User: The target is the organic hydroperoxide resistance protein of Amycolatopsis camponoti, or possibly one domain of it: MEGGRLAHGRASGRARSADGTLQLDFRLPAELGGEGGGTTPEQLFAAGYAASFHATLSVLARETGADPAALTVTVTVAVGPDPAGAGSVLRTEIAVAWPGVGDVRRLVERAKTLCPYAKLG

The starting design is a 90-residue minibinder: DEEEEESLRVRGSVDEDDDTLRIRREVTFSRPRSLAEMYSNGFMLRAMIAVQRGFFFVLDDDDDDDADEEIPENWFVTTITFSADDDDDD

A model of the two together, with the target as the first chain:
């Protein structure tokens, strides 16, 4: 009730897919005065992006012989006040780790040509 | 109002080893946006789309060595790791 109503009243709600396979409680982070314990928009974006990126790279495993079971994609999203000015800054890191593949950068560049999401604006 | 909303600046860097690649991006708005606005007015989504859009998988870098800076302790951070059903080499 206090800070959890940041800006737009309650920054919480529930999202469900029509087939019931996705059910998410969106909650304002505890650090912003919310109750926490839920999902935030950046978490959902990070998860979808990591999964999509992983799937694209896994397609390349057929061409390289690399084992997609060893592939991980980690997305970090950080948001905070801009230390150099006013307002907020968002920082992201996408870390692709694929032990034994030998040239991850080349694989990532090739994933660009295979993934339709890479061409979405 | 849409003209004023197009003022996003994205910068970044890329670090790589043979087995890992780290793509970093930083987004700022020319008009200051509070943390509250980031979470409730679609600015978070716009910033993340800007990260993805022209930088989907492209490893080009606007020559910004500040992208390796530490994340300050008062920032809100989330980290998501995706791996397939066979999580590691088994």
């Amino acid at each position: 009730m206090e800070g959890g109503r940041l800006a737009h009243g309650r920054a919480s709600g529930r999202a469900r897919s029509a087939d019931g396979t996705l059910q998410l409680d969106f909650r304002l982070p505890a650090e912003l005065g919310g109750e926490g314990g839920g999902t935030t928009p950046e978490q959902l974006f990070a998860a979808g992006y990591a999964a999509s990126f992983h799937a694209t790279l896994s397609v390349l495993a057929r061409e390289t012989g690399a084992d997609p079971a060893a592939l991980t994609v980690t997305v970090t999203v950080a948001v905070g006040p801009d230390p150099a000015g006013a307002g907020s800054v968002l920082r992201t890191e996408i870390a692709v780790a694929w032990p034994g593949v030998g040239d991850v950068r080349r694989l990532v560049e090739r994933a660009k040509t295979l993934c339709p999401y890479a061409k979405l604006g | 109002d849409e003209e004023e909303e197009e003022s996003l600046r994205v910068r970044g860097s890329v670090d790589e080893d043979d087995d890992t690649l780290r793509i970093r991006r930083e987004v700022t708005f020319s008009r200051p946006r509070s943390l509250a606005e980031m979470y409730s007015n679609g600015f978070m989504l716009r910033a993340m789309i800007a990260v993805q859009r022209g930088f989907f998988f492209v490893l080009d870098d606007d020559d910004d060595d500040d992208a390796d800076e530490e994340i300050p302790e008062n920032w809100f951070v989330t980290t998501i790791t995706f791996s397939a059903d066979d999580d590691d080499d088994d």

Where does it sit?

Advisor: Its second and third strands pair with the target's strands around Ser88–Val96 and Val73–Val79, while its second helix lies against target helix residues including Phe45, Tyr49 and Lys112. All structures and binding effects here are computed, not measured in a laboratory. Each design is compared with the template, the best so far.

User: Binder Arg25 pairs its backbone with target Thr92, Glu26 forms a salt bridge with target Arg91, and Ile80 touches target Ala46 and Ala47. How is binding affected by Arg25Glu + Glu26Arg + Ile80Met?

Advisor: Very negatively, in the prediction. No reliable pose emerges. Arg26 would put a positive charge beside target Arg91, a plausible problem, though the three changes can't be separated.

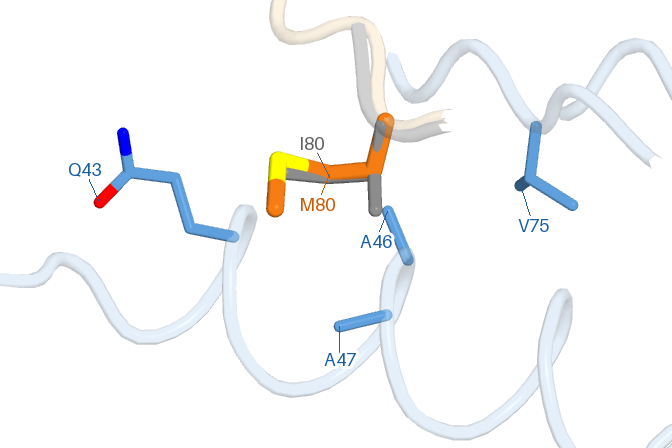
Ile80Met near target Gln43, Ala46, Ala47 and Val75, with the old side chain gray, the new one orange and target residues blue. The close-ups each come from a single predicted structure, whose polar contacts are dashed; the discussion ignores those that don't recur across predictions.

User: Binder Arg24 and Glu69 form salt bridges with target Glu93 and Arg91, respectively, and Ile80 meets the same alanines. Is the binder improved by Arg24Asn + Glu69Trp + Ile80Met?

Advisor: It appears not; predicted binding is far worse, with no dependable placement. Removing two charge pairs could explain it. Ile80Met appears in both designs so far, but never alone, so its share is unknown.

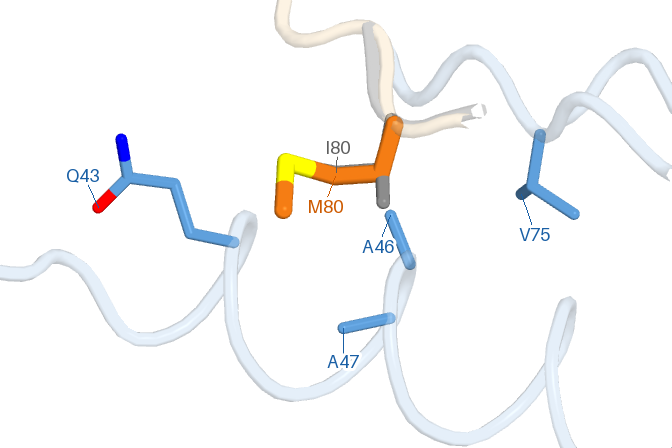
Ile80Met beside target Gln43, Ala46, Ala47 and Val75.

User: Binder loop residue Ile71 touches target Ala78, and third-strand Phe76 rests against target Glu31, Leu32 and Val79. Would Ile71Leu + Phe76Trp help or hurt?

Advisor: Hurt, badly, according to the model, which cannot place the binder with confidence. Tryptophan's larger ring may not fit there, although the leucine could also contribute.

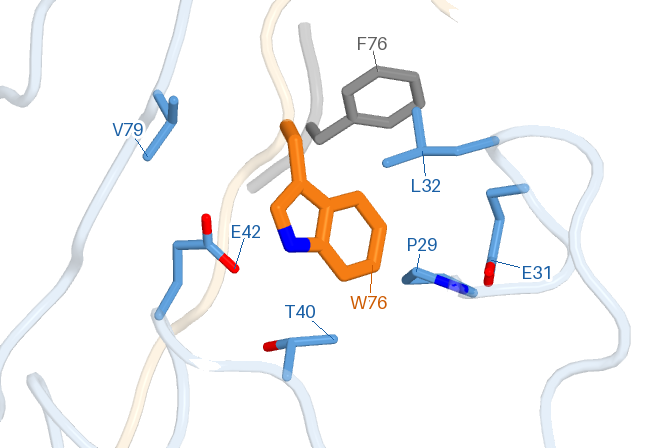
Phe76Trp among target Pro29, Glu31, Leu32 and Val79.

User: Binder Leu21, on the second strand, lies against target Arg105 and Val108; first-helix Leu35 meets target Val79 and Gly80. Which way does binding move with Leu21Asp + Leu35Tyr?

Advisor: Steeply downward, as predicted, and the pose becomes uncertain. Aspartate puts a charge into a greasy contact, and tyrosine may crowd the target's strand. Either could be responsible.

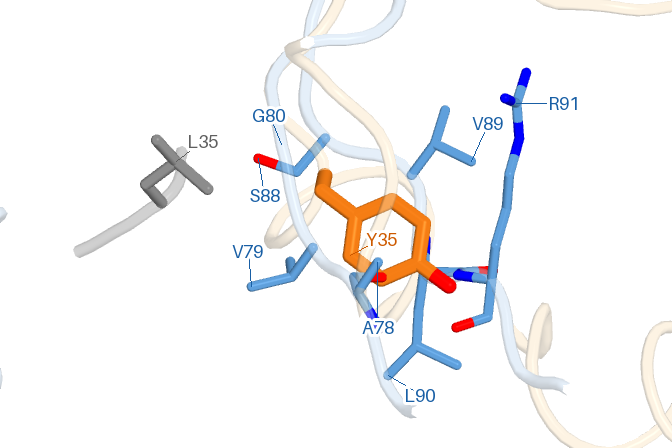
Leu35Tyr laid onto the template's pose, near target Val79, Gly80 and Ser88.

User: Along the binder's second strand, Arg22 and Glu26 form salt bridges with target Glu93 and Arg91, and Val27 pairs with target Leu90. What does Arg22Glu + Glu26Asp + Val27Asn do to binding?

Advisor: The predicted effect is strongly negative, leaving no trustworthy pose. Glu22 may repel target Glu93, aspartate has less reach than glutamate, and asparagine suits a strand less well than valine.

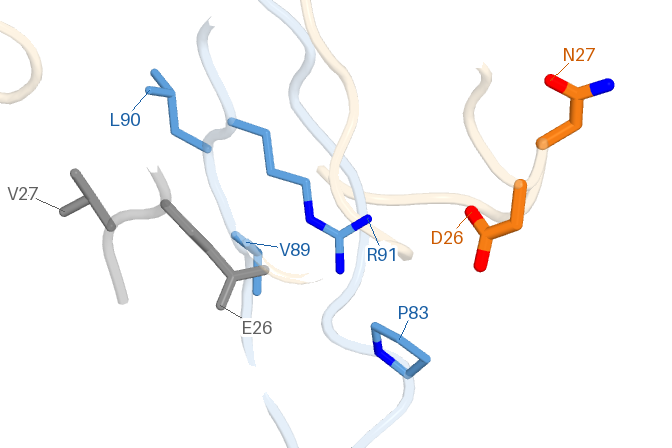
Val27Asn and Glu26Asp laid onto the template's pose, by target Val89, Leu90 and Arg91.

User: Binder Leu35 covers target Val79 and Gly80, while loop residue Asn41 has no lasting target contact. Does Leu35Ser + Asn41Ser improve the binder?

Advisor: Apparently not; modelled binding falls a long way, and no convincing complex forms. Losing leucine's hydrophobic surface is the likelier cause, though Asn41 could matter to the binder's fold.

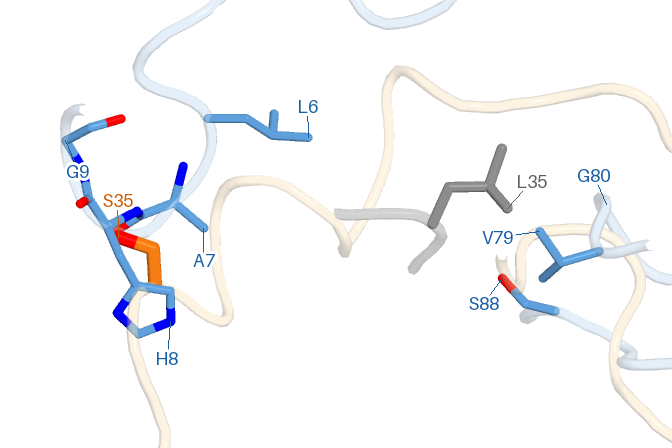
Leu35Ser laid onto the template's pose, near target Val79, Gly80 and Ser88.

User: Binder Arg33, in a loop, hydrogen-bonds through its backbone to target Ser88. Would Arg33Ala help or hurt the interaction?

Advisor: Hurt, by the prediction. Ala33 only grazes target Ala86, Gly87 and Ser88, and binder Tyr39 no longer rests against target Glu42. Alanine has the same backbone atoms, so the lost bonds suggest that the loop shifts.

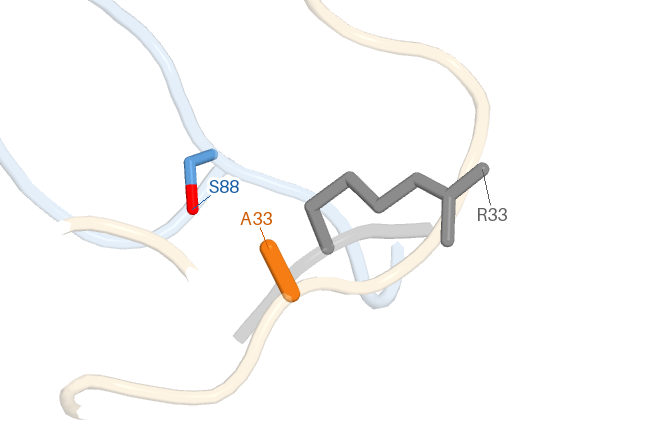
Arg33Ala beside target Ser88.

User: Binder Glu16 forms a salt bridge with target Arg105. On the second helix, Gln52 touches target Tyr49, and Phe56 target Lys112 and Ala118. In which direction does Glu16Gln + Gln52Met + Phe56Trp take binding?

Advisor: Upward: predicted binding improves, and this becomes the template. Met52 adds target Phe45, while Trp56 adds target Phe53, Ala111 and Cys115, plus a backbone hydrogen bond to Lys112. The salt bridges from binder positions 16 and 22 disappear. Fuller hydrophobic packing probably outweighs them, though no single change can take the credit.

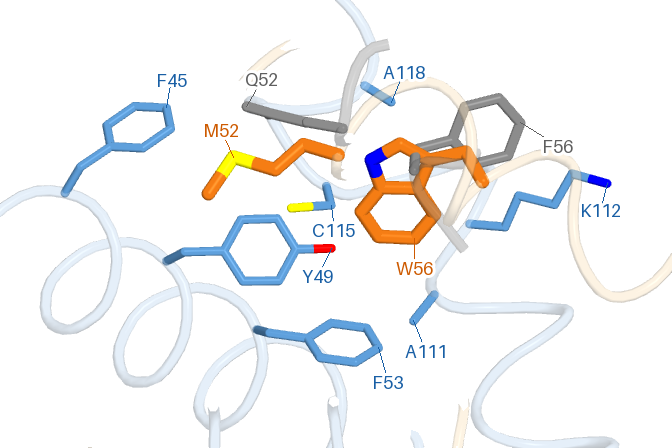
Phe56Trp and Gln52Met against target Phe45, Tyr49, Phe53, Ala111, Lys112 and Cys115.

User: Binder Leu21 now touches target Val104, Arg105 and Val108. Asp87, in the tail, pairs with target Arg62 but lies near target Asp67. How is binding affected by Leu21Asn + Asp87Tyr?

Advisor: Very negatively, the model suggests, with no settled pose. A polar side chain again replaces Leu21, which may be the cause, but the tail's salt bridge is removed too.

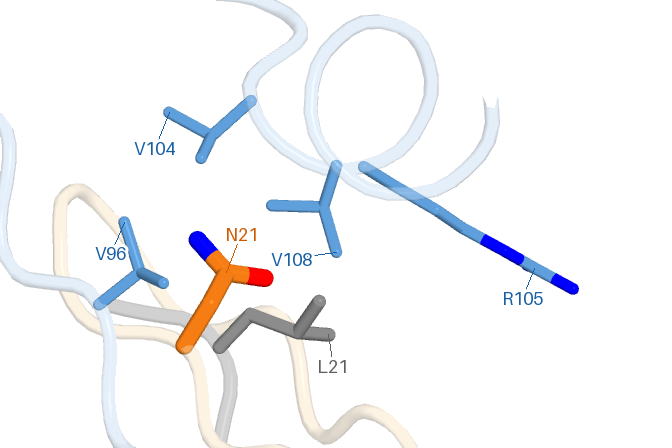
Leu21Asn near target Val96, Val104, Arg105 and Val108.

User: Binder Phe55, on the second helix, contacts target Tyr49, Phe53 and Ile94. Is the binder improved by Phe55Ile?

Advisor: It appears not; predicted binding stays about the same, so the template stands. Ile55 keeps target Tyr49 and Ile94 but loses Phe53, and binder Phe76 loses its packing against target Val79. A smaller hydrophobic side chain seems sufficient here.

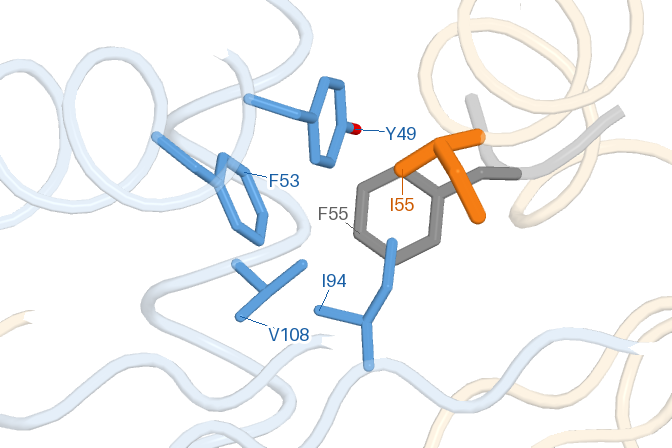
Phe55Ile among target Tyr49, Phe53, Ile94 and Val108.

User: Binder loop residue Pro32 touches target Ala86, and the binder's Ala47, on its second helix, touches target Leu90. Would Pro32Tyr + Ala47Asp help or hurt?

Advisor: The prediction says hurt. Tyr32 and binder Phe29 now pair with target Ser88 in place of Arg33, and Asp47 hardly reaches target Leu90. A rearranged loop or a charge beside that leucine may be the cost.

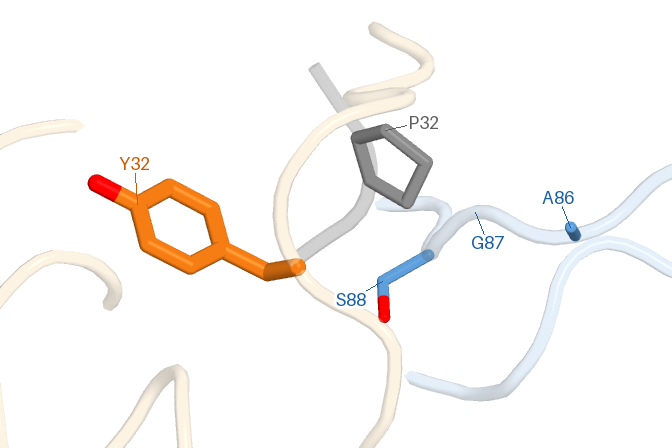
Pro32Tyr by target Ala86, Gly87 and Ser88.

User: Binder Arg25 bonds to target Thr92 through its backbone, and first-helix Ala36 makes no consistent contact. Which way does binding go for Arg25Val + Ala36Arg?

Advisor: Upward in the model, making this the new template. Val25 keeps the pairing, and Arg36 hydrogen-bonds to the backbone of target Leu32. Binder Tyr39 also gains target Leu28 and Pro41. Valine's preference for strands and the new bond could both contribute.

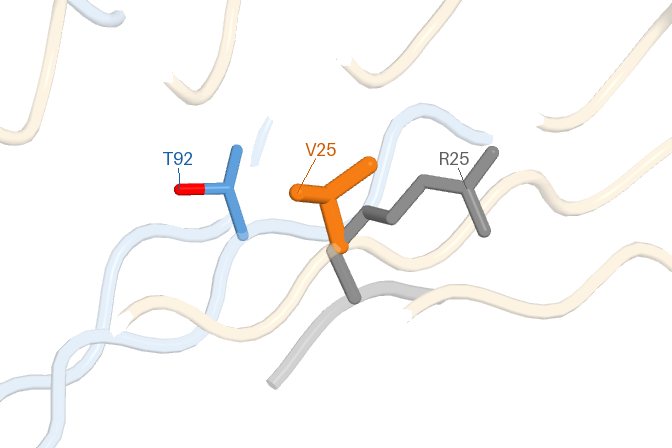
Arg25Val opposite target Thr92.

User: In this template, binder Leu21 pairs with target Val96 and touches Arg105 and Val108. How is binding affected by Leu21Asn alone?

Advisor: Negatively, and by a large predicted margin. Asn21 keeps the backbone bond and touches target Val104, but leaves Arg105 and Val108. Binder Met38 and Phe76 also lose packing against target Val79. Strand pairing alone seems insufficient: this position appears to need a hydrophobic side chain.

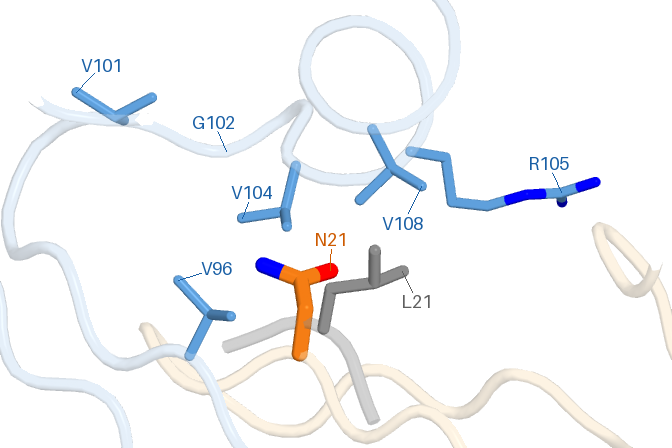
Leu21Asn with target Val96, Val104, Arg105 and Val108.

User: Binder Glu26 meets target Val89 and Arg91, Leu35 meets target Leu32, Val79 and Gly80, and loop residue Asn74 brushes target Pro81. Is Glu26Thr + Leu35Ala + Asn74Arg an improvement?

Advisor: It appears not; computed binding worsens. Thr26 loses the salt bridge, Ala35 has no stable contact, and Arg74 just skims target Glu31. Binder Arg33 and Arg36 also lose hydrogen bonds to the target. The shorter side chains at 26 and 35 probably leave gaps.

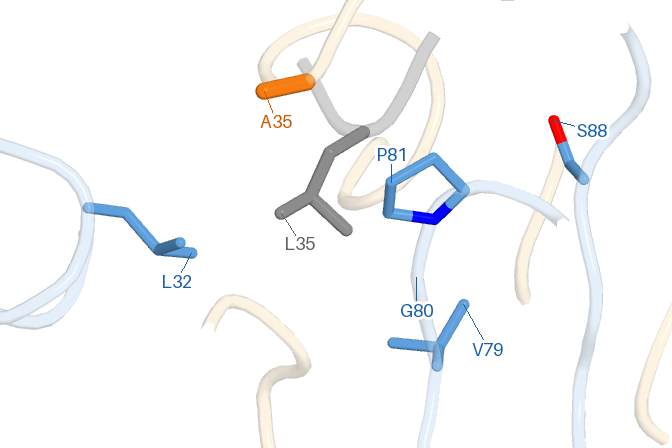
Leu35Ala near target Leu32, Val79, Gly80 and Ser88.

User: Binder Glu26 has its salt bridge to target Arg91, Val27 pairs with target Leu90, and second-helix Leu59 touches target Val108 and Glu109. Would Glu26Phe + Val27Ile + Leu59Met help or hurt?

Advisor: It is predicted to hurt. Ile27 adds packing against target Leu90, and Met59 a backbone bond to target Arg105. Phe26 still touches target Val89 and Arg91 but cannot form a salt bridge, and binder Trp56 loses its bond to target Lys112. Those losses may outweigh the gains.

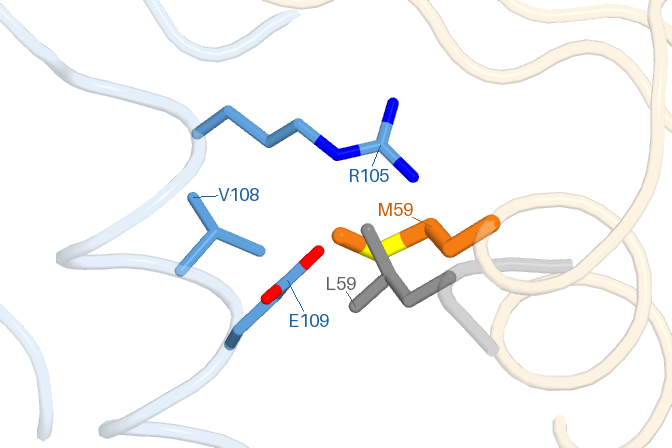
Leu59Met beside target Arg105, Val108 and Glu109.

User: Binder Met52 touches target Phe45 and Tyr49, Glu69 pairs with target Arg91, and loop residue Trp75 spans target Ala78–Pro81, Val89 and Arg91. Where does Met52Ile + Glu69Gln + Trp75Ile take binding?

Advisor: Downward: modelled binding deteriorates. Ile52 adds target Tyr117, but Gln69 loses its contact. Ile75 reaches target Glu31 and pairs with Val79 while giving up Ala78, Val89 and Arg91. Losing the broad ring and the charge pair may loosen this loop.

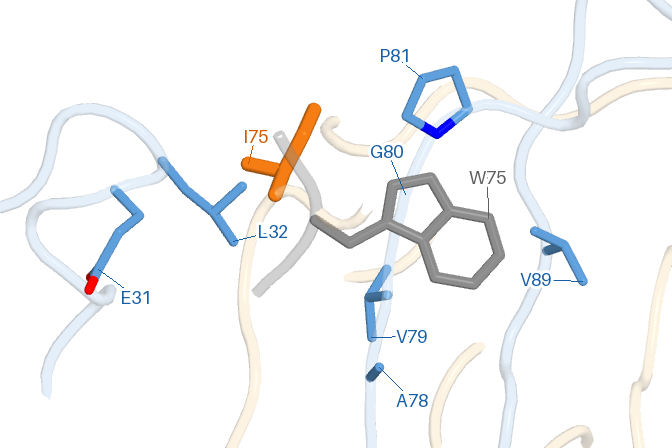
Trp75Ile among target Glu31, Ala78, Val79, Gly80, Pro81 and Val89.

User: Binder Phe55 now contacts target Tyr49, Thr92 and Ile94. How is binding affected by Phe55Ile on this template?

Advisor: Positively, in the prediction, and it is carried forward. Ile55 keeps target Tyr49 and Ile94 and gains nothing new, so the contacts don't explain the improvement. The same change was neutral before Arg25Val + Ala36Arg, suggesting that its value depends on the surrounding sequence.

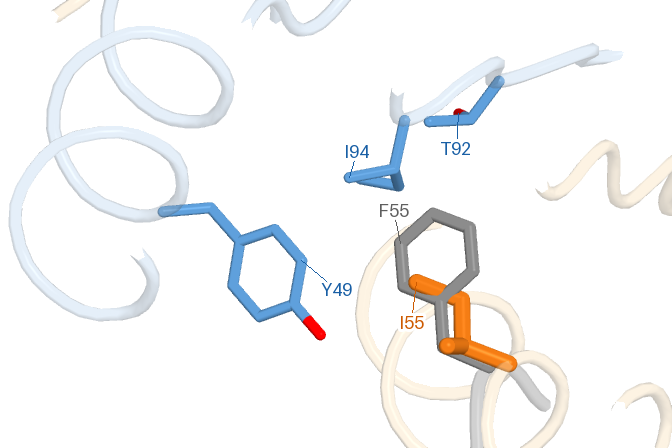
Phe55Ile beside target Tyr49, Thr92 and Ile94.

User: Binder Asp19 bonds to the backbone of target Trp98 and Gly100, Ser30 has no regular contact, and Phe76 touches target Pro29, Glu31, Leu32 and Val79. Is the binder improved by Asp19Asn + Ser30Pro + Phe76Leu?

Advisor: It appears not; predicted binding hardly changes, and the template stays. Asn19 loses the bond to target Gly100, Pro30 remains out of contact, and Leu76 keeps phenylalanine's partners. An aromatic ring seems unnecessary at 76.

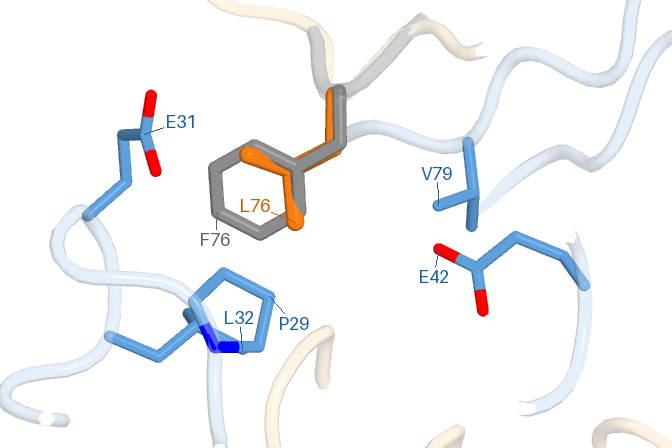
Phe76Leu among target Pro29, Glu31, Leu32 and Val79.

User: Which design is best overall?

Advisor: The one carrying Glu16Gln + Arg25Val + Ala36Arg + Gln52Met + Phe55Ile + Phe56Trp, predicted to bind far better than the start, with a confidently modelled interface: DEEEEESLRVRGSVDQDDDTLRIRVEVTFSRPRSLREMYSNGFMLRAMIAVMRGIWFVLDDDDDDDADEEIPENWFVTTITFSADDDDDD

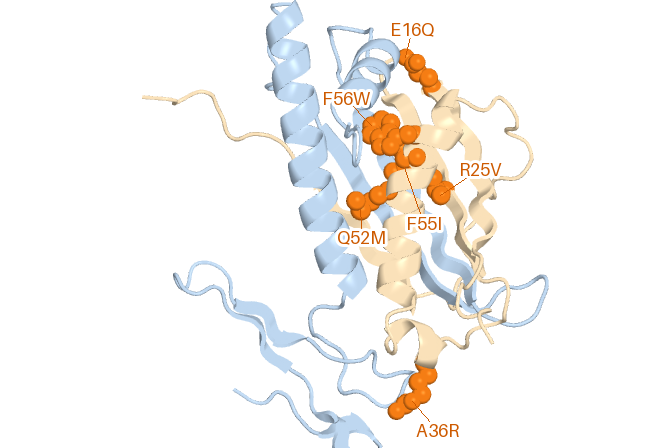
The whole final complex, with the target pale blue, the binder pale orange and side chains that differ from the start as orange spheres.

User: What does this target want from a binder?

Advisor: The predictions favor two strands paired with the target's own: binder positions 21–27 along target Val96–Leu90, and 76–82 along target Val79–Val73. The clearest side-chain needs, each tested alone, are leucine rather than asparagine at binder position 21, against target Val108, and arginine rather than alanine at 33, by target Ser88.

On the second helix they favor hydrophobic side chains: Met52, Ile55 and Trp56, facing target Phe45, Tyr49, Phe53 and Ile94. Combined changes also support binder Val25 and Arg36, and keeping Leu35 and Trp75 near target Gly80, Arg24 opposite target Glu93, and Glu26 and Glu69 near target Arg91. Position 76 accepts phenylalanine or leucine.

They disfavor polar residues at 21 and, less certainly because other changes came along, small or much bulkier residues at 35, tryptophan at 76, methionine at 80 and loss of the charge pairs with target Arg91.